# A nanobody against a ZP domain-containing protein

The target is a ZP domain-containing protein from Ceratopteris richardii.

Target sequence: MAADAQSRDMGNEVRQERGRCTGHAYIEIKQDHFRSLENEESIFLVRISNFCIQSGCEVSNLRVLCSSFESTLPVDAAKLKKIDDEDCVVNAGNPMKRGESIAFFYANSTPFNFTVSSVTYECDA

Starting nanobody, numbered sequentially along its chain: EVQLVESGGGVVQPGGSLRLSCAASGFTFSNYDLYWYRQAAGIERELIAAILVNGMTLYVDSVKGRFTISRDNSENTMYLQMNSLRAEDTGLYYCARERNSDGDGSRDSEAFWSWGQGTLVTVSS

Predicted structure:
Amino acid sequence: MAADAQSRDMGNEVRQERGRCTGHAYIEIKQDHFRSLENEESIFLVRISNFCIQSGCEVSNLRVLCSSFESTLPVDAAKLKKIDDEDCVVNAGNPMKRGESIAFFYANSTPFNFTVSSVTYECDA
Amino acid sequence: EVQLVESGGGVVQPGGSLRLSCAASGFTFSNYDLYWYRQAAGIERELIAAILVNGMTLYVDSVKGRFTISRDNSENTMYLQMNSLRAEDTGLYYCARERNSDGDGSRDSEAFWSWGQGTLVTVSS
């Protein structure tokens, strides 16, 4: 029973006694190749979404690991900004309501693998 | 409330031109990246062009050189000038802004963007 780690996917974690979003599973980072450029570079589109459906909760201070991230296309600092050697802040740390997302393009020869570093859920009392 | 209203679609012969408009209200238009998507029958909705806050424009390879995205911040309107149209350009064209309004918590990432109703473009002889 405890060995079913994949059962903590959103489908089997349907215990609703709290309804509280926690952890990183409610943040989706989707990346798509948008188009190829000269010199073997490509443009990628990144979409970061808050899937926490709990009423009265927002995601804030979202950070992703970005230590080796580089882009030859400027990325809007309001969407993604490096804040230290490891982390970038998403959306300038501002709240994202349920179902909200942000998107940005970047350019590099290879796709960068963004992963959630930390997240805060701020919910009504 | 965020609203996006597409117009300018129609029936045109191959090689023809159309200009689509996206009238926006309910947000500070100049502060947002804006996007055009299209959806052909039997195909997922695809991003085809973007115009960023800094003025940069981006296109997928299939439309680059034929389509031109632009914006007029004084009119809160984005445009898509479509030249040298082909049969494969037939579809429903949507404008989009990032960040959805509060929704039903759908996990489809495209549901998190504010969308217009779409305008139909038919390229046929």

All structures and binding effects described here are predicted by computation, and none has been measured.

## CDR3 and the CDR2 contact with target L73

Trial 1 makes R99->Y in the binder's CDR3, and predicted binding is essentially unchanged. The arginine hydrogen-bonds to target N91, whereas the tyrosine only grazes target S101 and I102, so that bond seems to contribute little. The starting design remains the reference, the best so far, on which the next trial is built.

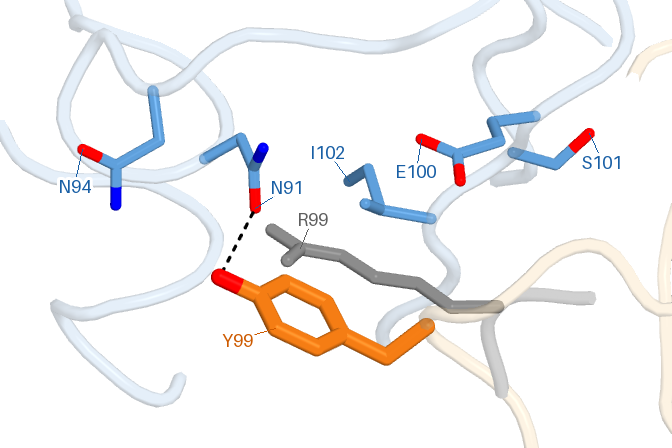
R99->Y near target N91, S101 and I102, with the old side chain gray, the new one orange and target residues blue. In every panel, a dashed line is a polar contact in that particular model; the discussion ignores those that don't recur across predictions.

Trial 2 combines M56->L in CDR2 with R107->L in CDR3, for a large predicted gain. L56 keeps the methionine's contact with target L73. R107 has no stable partner, but L107 lies against target F51, and binder R99 and F112 gain backbone hydrogen bonds to target S101. A leucine on the aromatic ring plausibly helps seat CDR3 along the target strand, although the effects of the two substitutions cannot be separated. Both enter the reference.

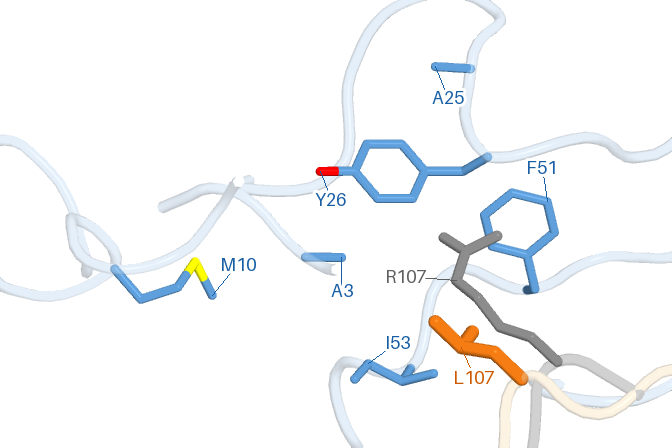
R107->L near target F51 and I53.

Trial 3, R99->N with W113->F in CDR3, is predicted to weaken binding. N99 preserves the backbone pairing with target S101. The tryptophan reaches target R47 and A103, but the smaller phenylalanine reaches only R47, and binder N100 loses touch with target E100. Reduced packing may explain the loss, and neither substitution is kept.

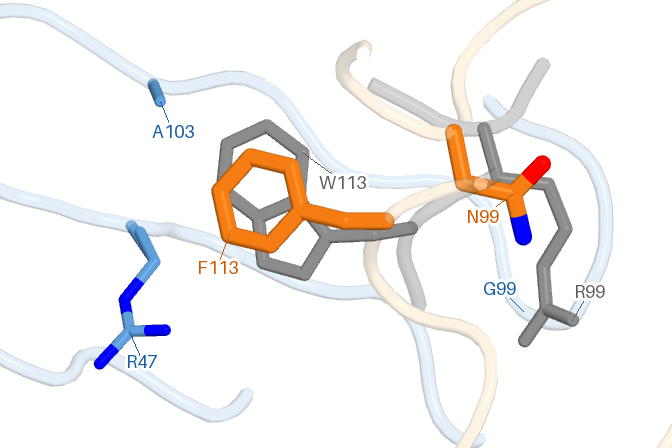
R99->N and W113->F with target R47, G99 and A103.

Trial 4 pairs L56->E in CDR2 with F112->R in CDR3, and predicted affinity is much lower. In the reference, L56 touches target L73 and F112 rests on target S101. The variant cannot be placed reliably, so its contacts are unknown. Putting charges where nonpolar side chains meet the target is a possible cause, and the reference stands.

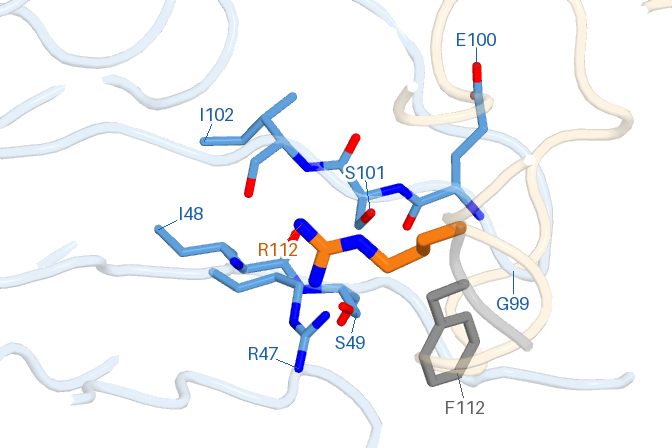
F112->R near target R47, S49 and S101, with the variant laid onto the earlier design's pose.

## Around target R47 and K79

Trial 5 makes S109->E in CDR3, which is predicted to strengthen binding. The serine only skims target E28 and K30. The longer, negatively charged glutamate forms a salt bridge with target R47, and binder L107 picks up a contact with target E28. The gain belongs to this one substitution, probably through charge pairing, and E109 is carried forward.

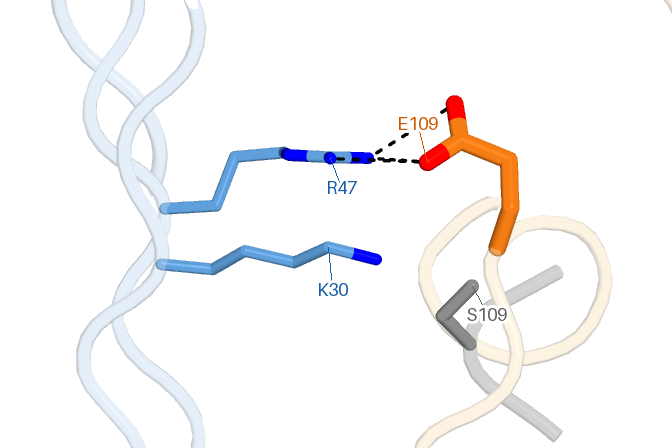
S109->E with target K30 and R47, the old binder laid onto the new pose.

Trial 6 brings together D33->N in CDR1 and R99->N and G105->S in CDR3, with a large predicted loss. In the reference, D33 forms a salt bridge with target K79, R99 pairs with the backbone of target S101, and G105 brushes target F51 and I53. No dependable arrangement emerges for the variant. Removing the charge opposite K79 may matter, but either CDR3 change could contribute. All three are dropped.

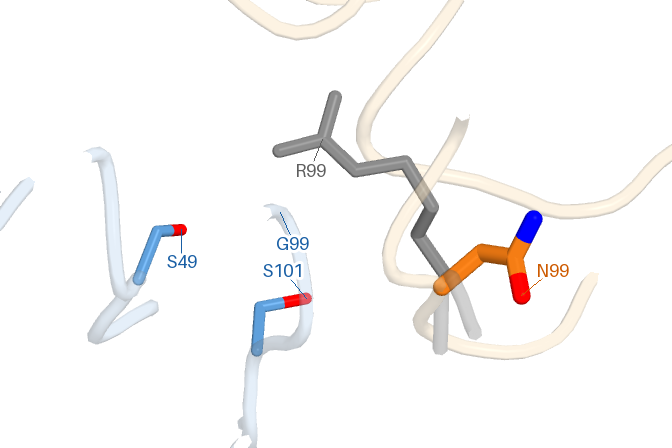
R99->N near target S49, G99 and S101.

## The patch around target F105

Trial 7 makes Y35->W in CDR1, Y59->W in CDR2 and F112->Y in CDR3, and predicted binding is far weaker. W35 keeps the tyrosine's contact with target F105 and adds target L45 and A103, while W59 meets target R35 more fully. Y112 leaves target A103, reaches target K30, S49 and F51, and hydrogen-bonds to target E28.

Meanwhile, binder R99 loses its backbone pairing with target S101, binder E98 its packing with target A103, and binder K64 its packing with target R35. The larger side chains appear to win contacts by disturbing the fit elsewhere, and none is kept.

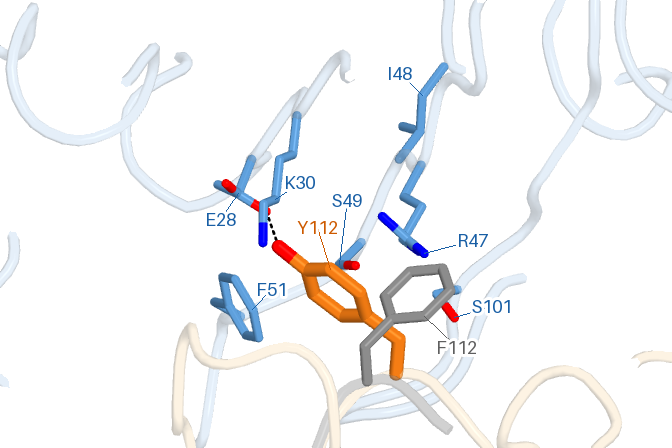
F112->Y among target E28, K30, R47, S49, F51 and S101.

Trial 8, A50->G in CDR2, is predicted to diminish binding sharply. The alanine methyl group sits against target F105. Glycine makes no lasting contact, and binder F112 also loses its backbone hydrogen bond to target S101. Even this small side chain seems important, whether by filling space beside the ring or by steadying the binder's backbone. A50 stays.

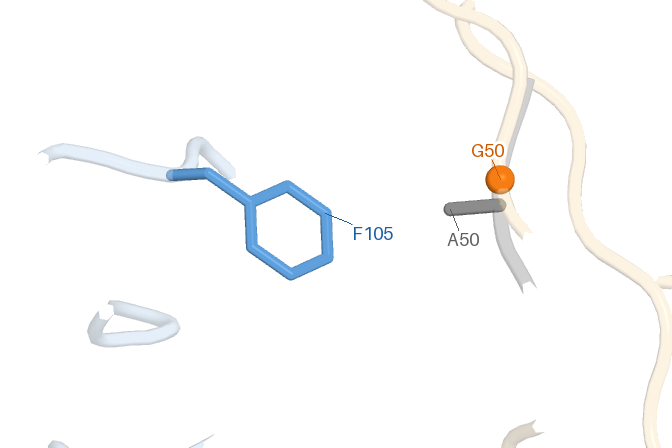
A50->G beside target F105.

## CDR3 along the strand bearing target S101

Trial 9 makes D104->A and F112->S in CDR3, and predicted affinity is far lower. D104 has only a glancing contact with target I53, but F112 lies across target R47, S101 and A103. Neither replacement holds on to the target. The binder shifts, losing R99's backbone pairing with target S101 and L107's contact with target E28. Removal of the ring is the likelier cause, though it is not isolated. The reference is unchanged.

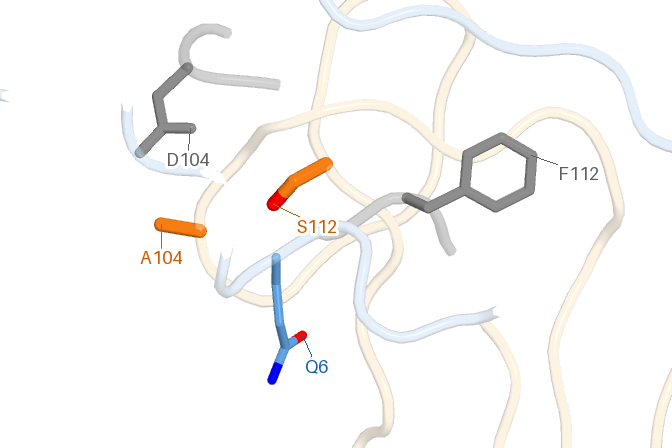
F112->S and D104->A with target Q6, the old binder laid onto the new pose.

Trial 10 makes F112->E alone and gives a large predicted loss. The glutamate trades the phenylalanine's packing and backbone hydrogen bond for salt bridges with target K30 and R47. However, it lies close to the negative target E28, binder E109 loses its own bridge to R47, and binder L107 parts from E28. An acid here probably suffers repulsion and competes for a partner already in use. F112 is retained.

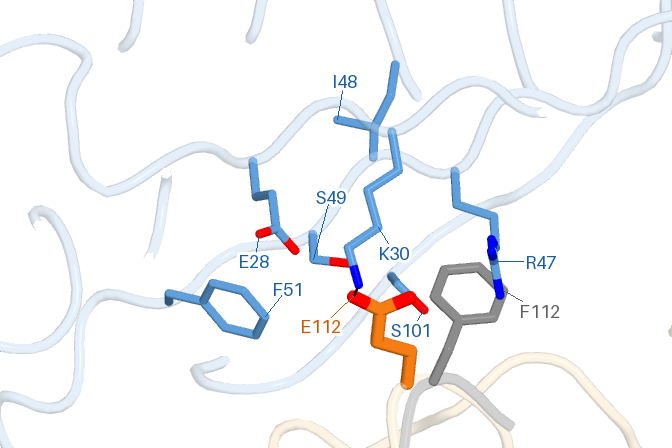
F112->E among target E28, K30, R47 and S101.

In trial 11, R99->H and F112->Y in CDR3 are predicted to weaken binding greatly. H99 touches target G99 instead of pairing with the backbone of target S101. Y112 hydrogen-bonds to target E28 and meets target S49 and F51, but gives up the phenylalanine's contacts. Packing between binder E98 and target A103, and between binder L107 and target E28, also disappears. Both Y112 variants lose the strand pairing, which suggests, without isolating it, that the added hydroxyl draws the loop out of place. The variant is set aside.

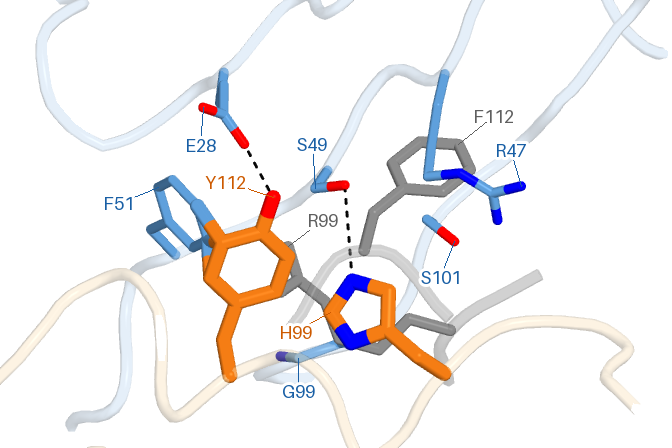
F112->Y and R99->H with target E28, S49, F51, G99 and S101, the old binder laid onto the new pose.

Trial 12 makes N100->Y, S101->Q and F112->W in the binder's CDR3, and predicted binding is much weaker. Binder position 100 stays at the fringe of target E100, and Q101 has less contact with target K97 than the serine does. W112 finds no consistent partner, while binder E98 and L107 lose the same packing as in trial 11. Tryptophan may be too bulky for this site. None of the three is adopted.

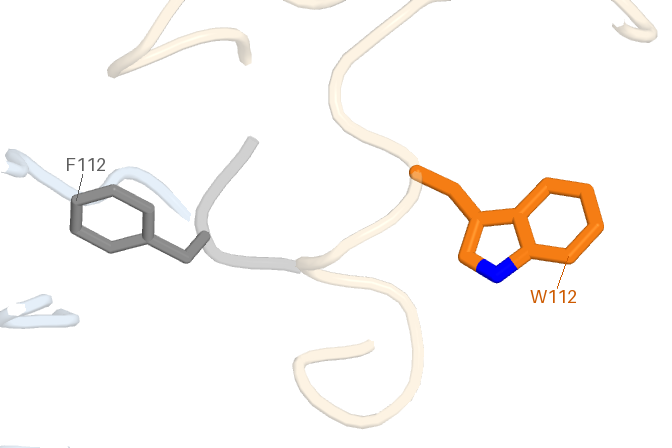
F112->W, with the old binder laid onto the new pose and no target residue close enough to be drawn.

Trial 13 combines L58->M in CDR2 with R99->K and S101->R in CDR3, and the predicted loss is large. In the reference, L58 lies against target F34 and F105, R99 bonds to target S101, and the binder's own S101 touches target K97. The variant's position is too uncertain for contacts to explain the result, and the reference stands.

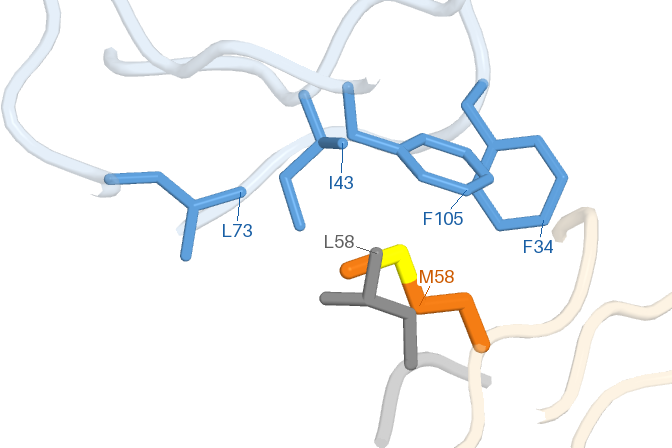
L58->M among target F34, I43, L73 and F105.

Trial 14 makes E98->P, G105->P and F112->Q in CDR3, a combination predicted to boost binding. P98 gives up the glutamate's salt bridge with target K79 and its contacts with target A103, and rests on target S101 and I102. P105 settles against target F51 and I53, which the glycine hardly reaches. Q112 keeps the backbone hydrogen bond to target S101, touches F51 and hydrogen-bonds to target E28 and R47. Binder D102 gains a contact with target K97, while binder L107 loses E28.

A neutral amide can both donate and accept hydrogen bonds, so glutamine may suit this mixed-charge site better than glutamate does. The prolines may also stiffen the loop while supplying nonpolar surface. No single substitution can be credited, and all three enter the reference.

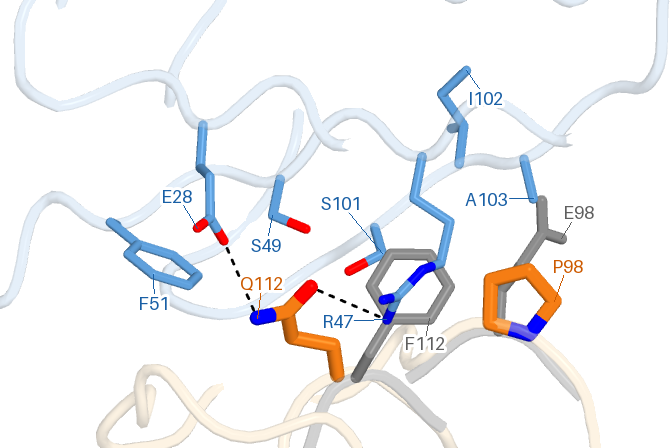
F112->Q and E98->P with target E28, R47, F51, S101 and I102.

Trial 15 makes P98->Y, S101->I and Q112->S in CDR3, and predicted affinity is much lower. In the reference, binder S101 only skirts target R98, whereas P98 lies on the target strand and Q112 links target E28 and R47. The variant has no trustworthy placement. Tyrosine may crowd the strand and serine may be too short to make that link, but both ideas are conjecture. Nothing is carried forward.

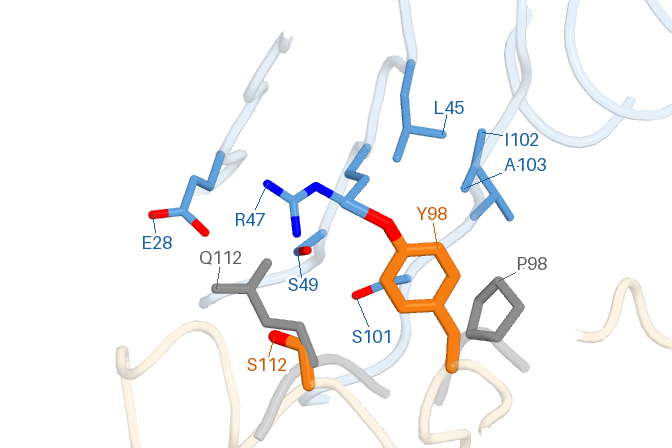
P98->Y and Q112->S near target E28, R47, S101 and I102.

## The three CDRs at target F105, R35 and R98

Trial 16 combines Y35->F in CDR1 with G103->N and S106->G in CDR3, for a large predicted loss. F35 still meets target F105. N103 loses the glycine's backbone hydrogen bond with target R98, and G106 loses the serine's faint contact with target F51. Glycine allows backbone angles that most residues disfavor, so a changed loop shape is plausible, though the missing hydroxyls at 35 and 106 could also matter. The reference is retained.

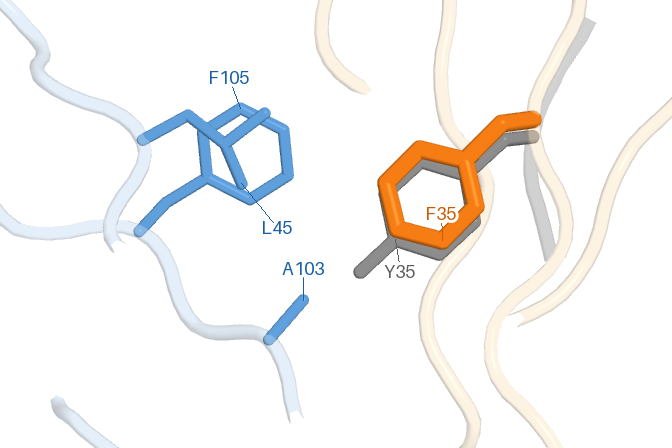
Y35->F near target L45, A103 and F105.

Trial 17 makes Y35->V in CDR1, Y59->F in CDR2 and S106->V in CDR3, and predicted binding is far weaker. In the reference, Y35 touches target F105, Y59 makes a backbone hydrogen bond to target R35, and S106 lies at the edge of target F51. The variant yields no reliable complex, so the cause is unresolved, although valine would offer F105 less surface than a ring does. These substitutions are discarded.

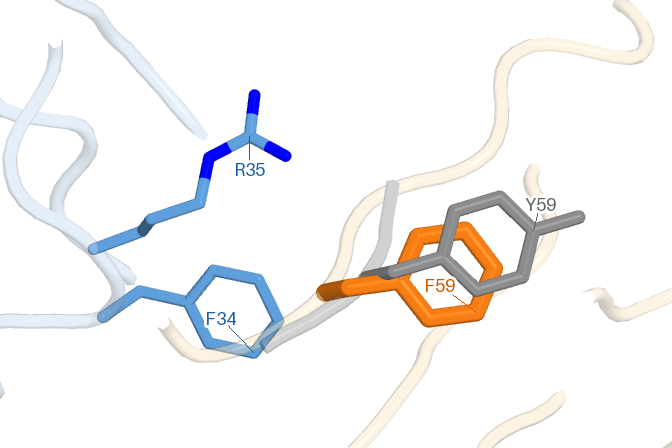
Y59->F near target F34 and R35.

## The interface as a whole

The best design is the one from trial 14. It carries M56->L, E98->P, G105->P, R107->L, S109->E and F112->Q. Its interface is modelled with confidence, and its predicted binding is far stronger than that of the starting nanobody.

Final sequence: EVQLVESGGGVVQPGGSLRLSCAASGFTFSNYDLYWYRQAAGIERELIAAILVNGLTLYVDSVKGRFTISRDNSENTMYLQMNSLRAEDTGLYYCARPRNSDGDPSLDEEAQWSWGQGTLVTVSS

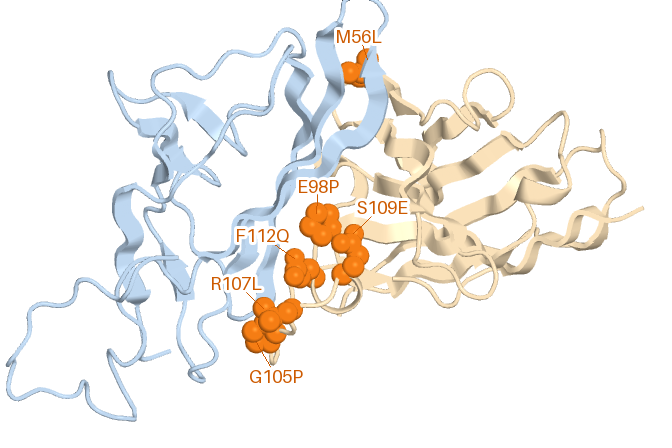
The final complex, with the target pale blue, the binder pale orange and the side chains that differ from the start as orange spheres.

The predictions favor a closely fitted nonpolar surface over target F34, L73 and F105, supplied by binder Y35, A50, L52, L56 and L58 with framework L47 and V60. Even the methyl group of A50 appears to count. Binder acids D33 and D61 accompany this patch, pairing with target K79 and R35 respectively.

In CDR3, the predictions favor a loop that keeps its backbone bonds, from binder R99 to target S101 and from binder G103 to target R98. Nonpolar side chains fit at binder 105 and 107, over the target's F51 and I53 loop, with proline at 98 against the strand and tryptophan at 113 against target R47. Glutamate is favored at binder 109, within reach of target K30 and R47. Binder 112 accommodates phenylalanine or, alongside the two prolines, a neutral glutamine that spans target E28 and R47.

The predictions disfavor glycine at binder 50 and glutamate at binder 112. Variants with arginine, serine, tyrosine or tryptophan at 112, or with Y35 replaced, also fare poorly, though always alongside other substitutions. In general, they favor new contacts that leave the nonpolar patch and the backbone pairing of CDR3 intact.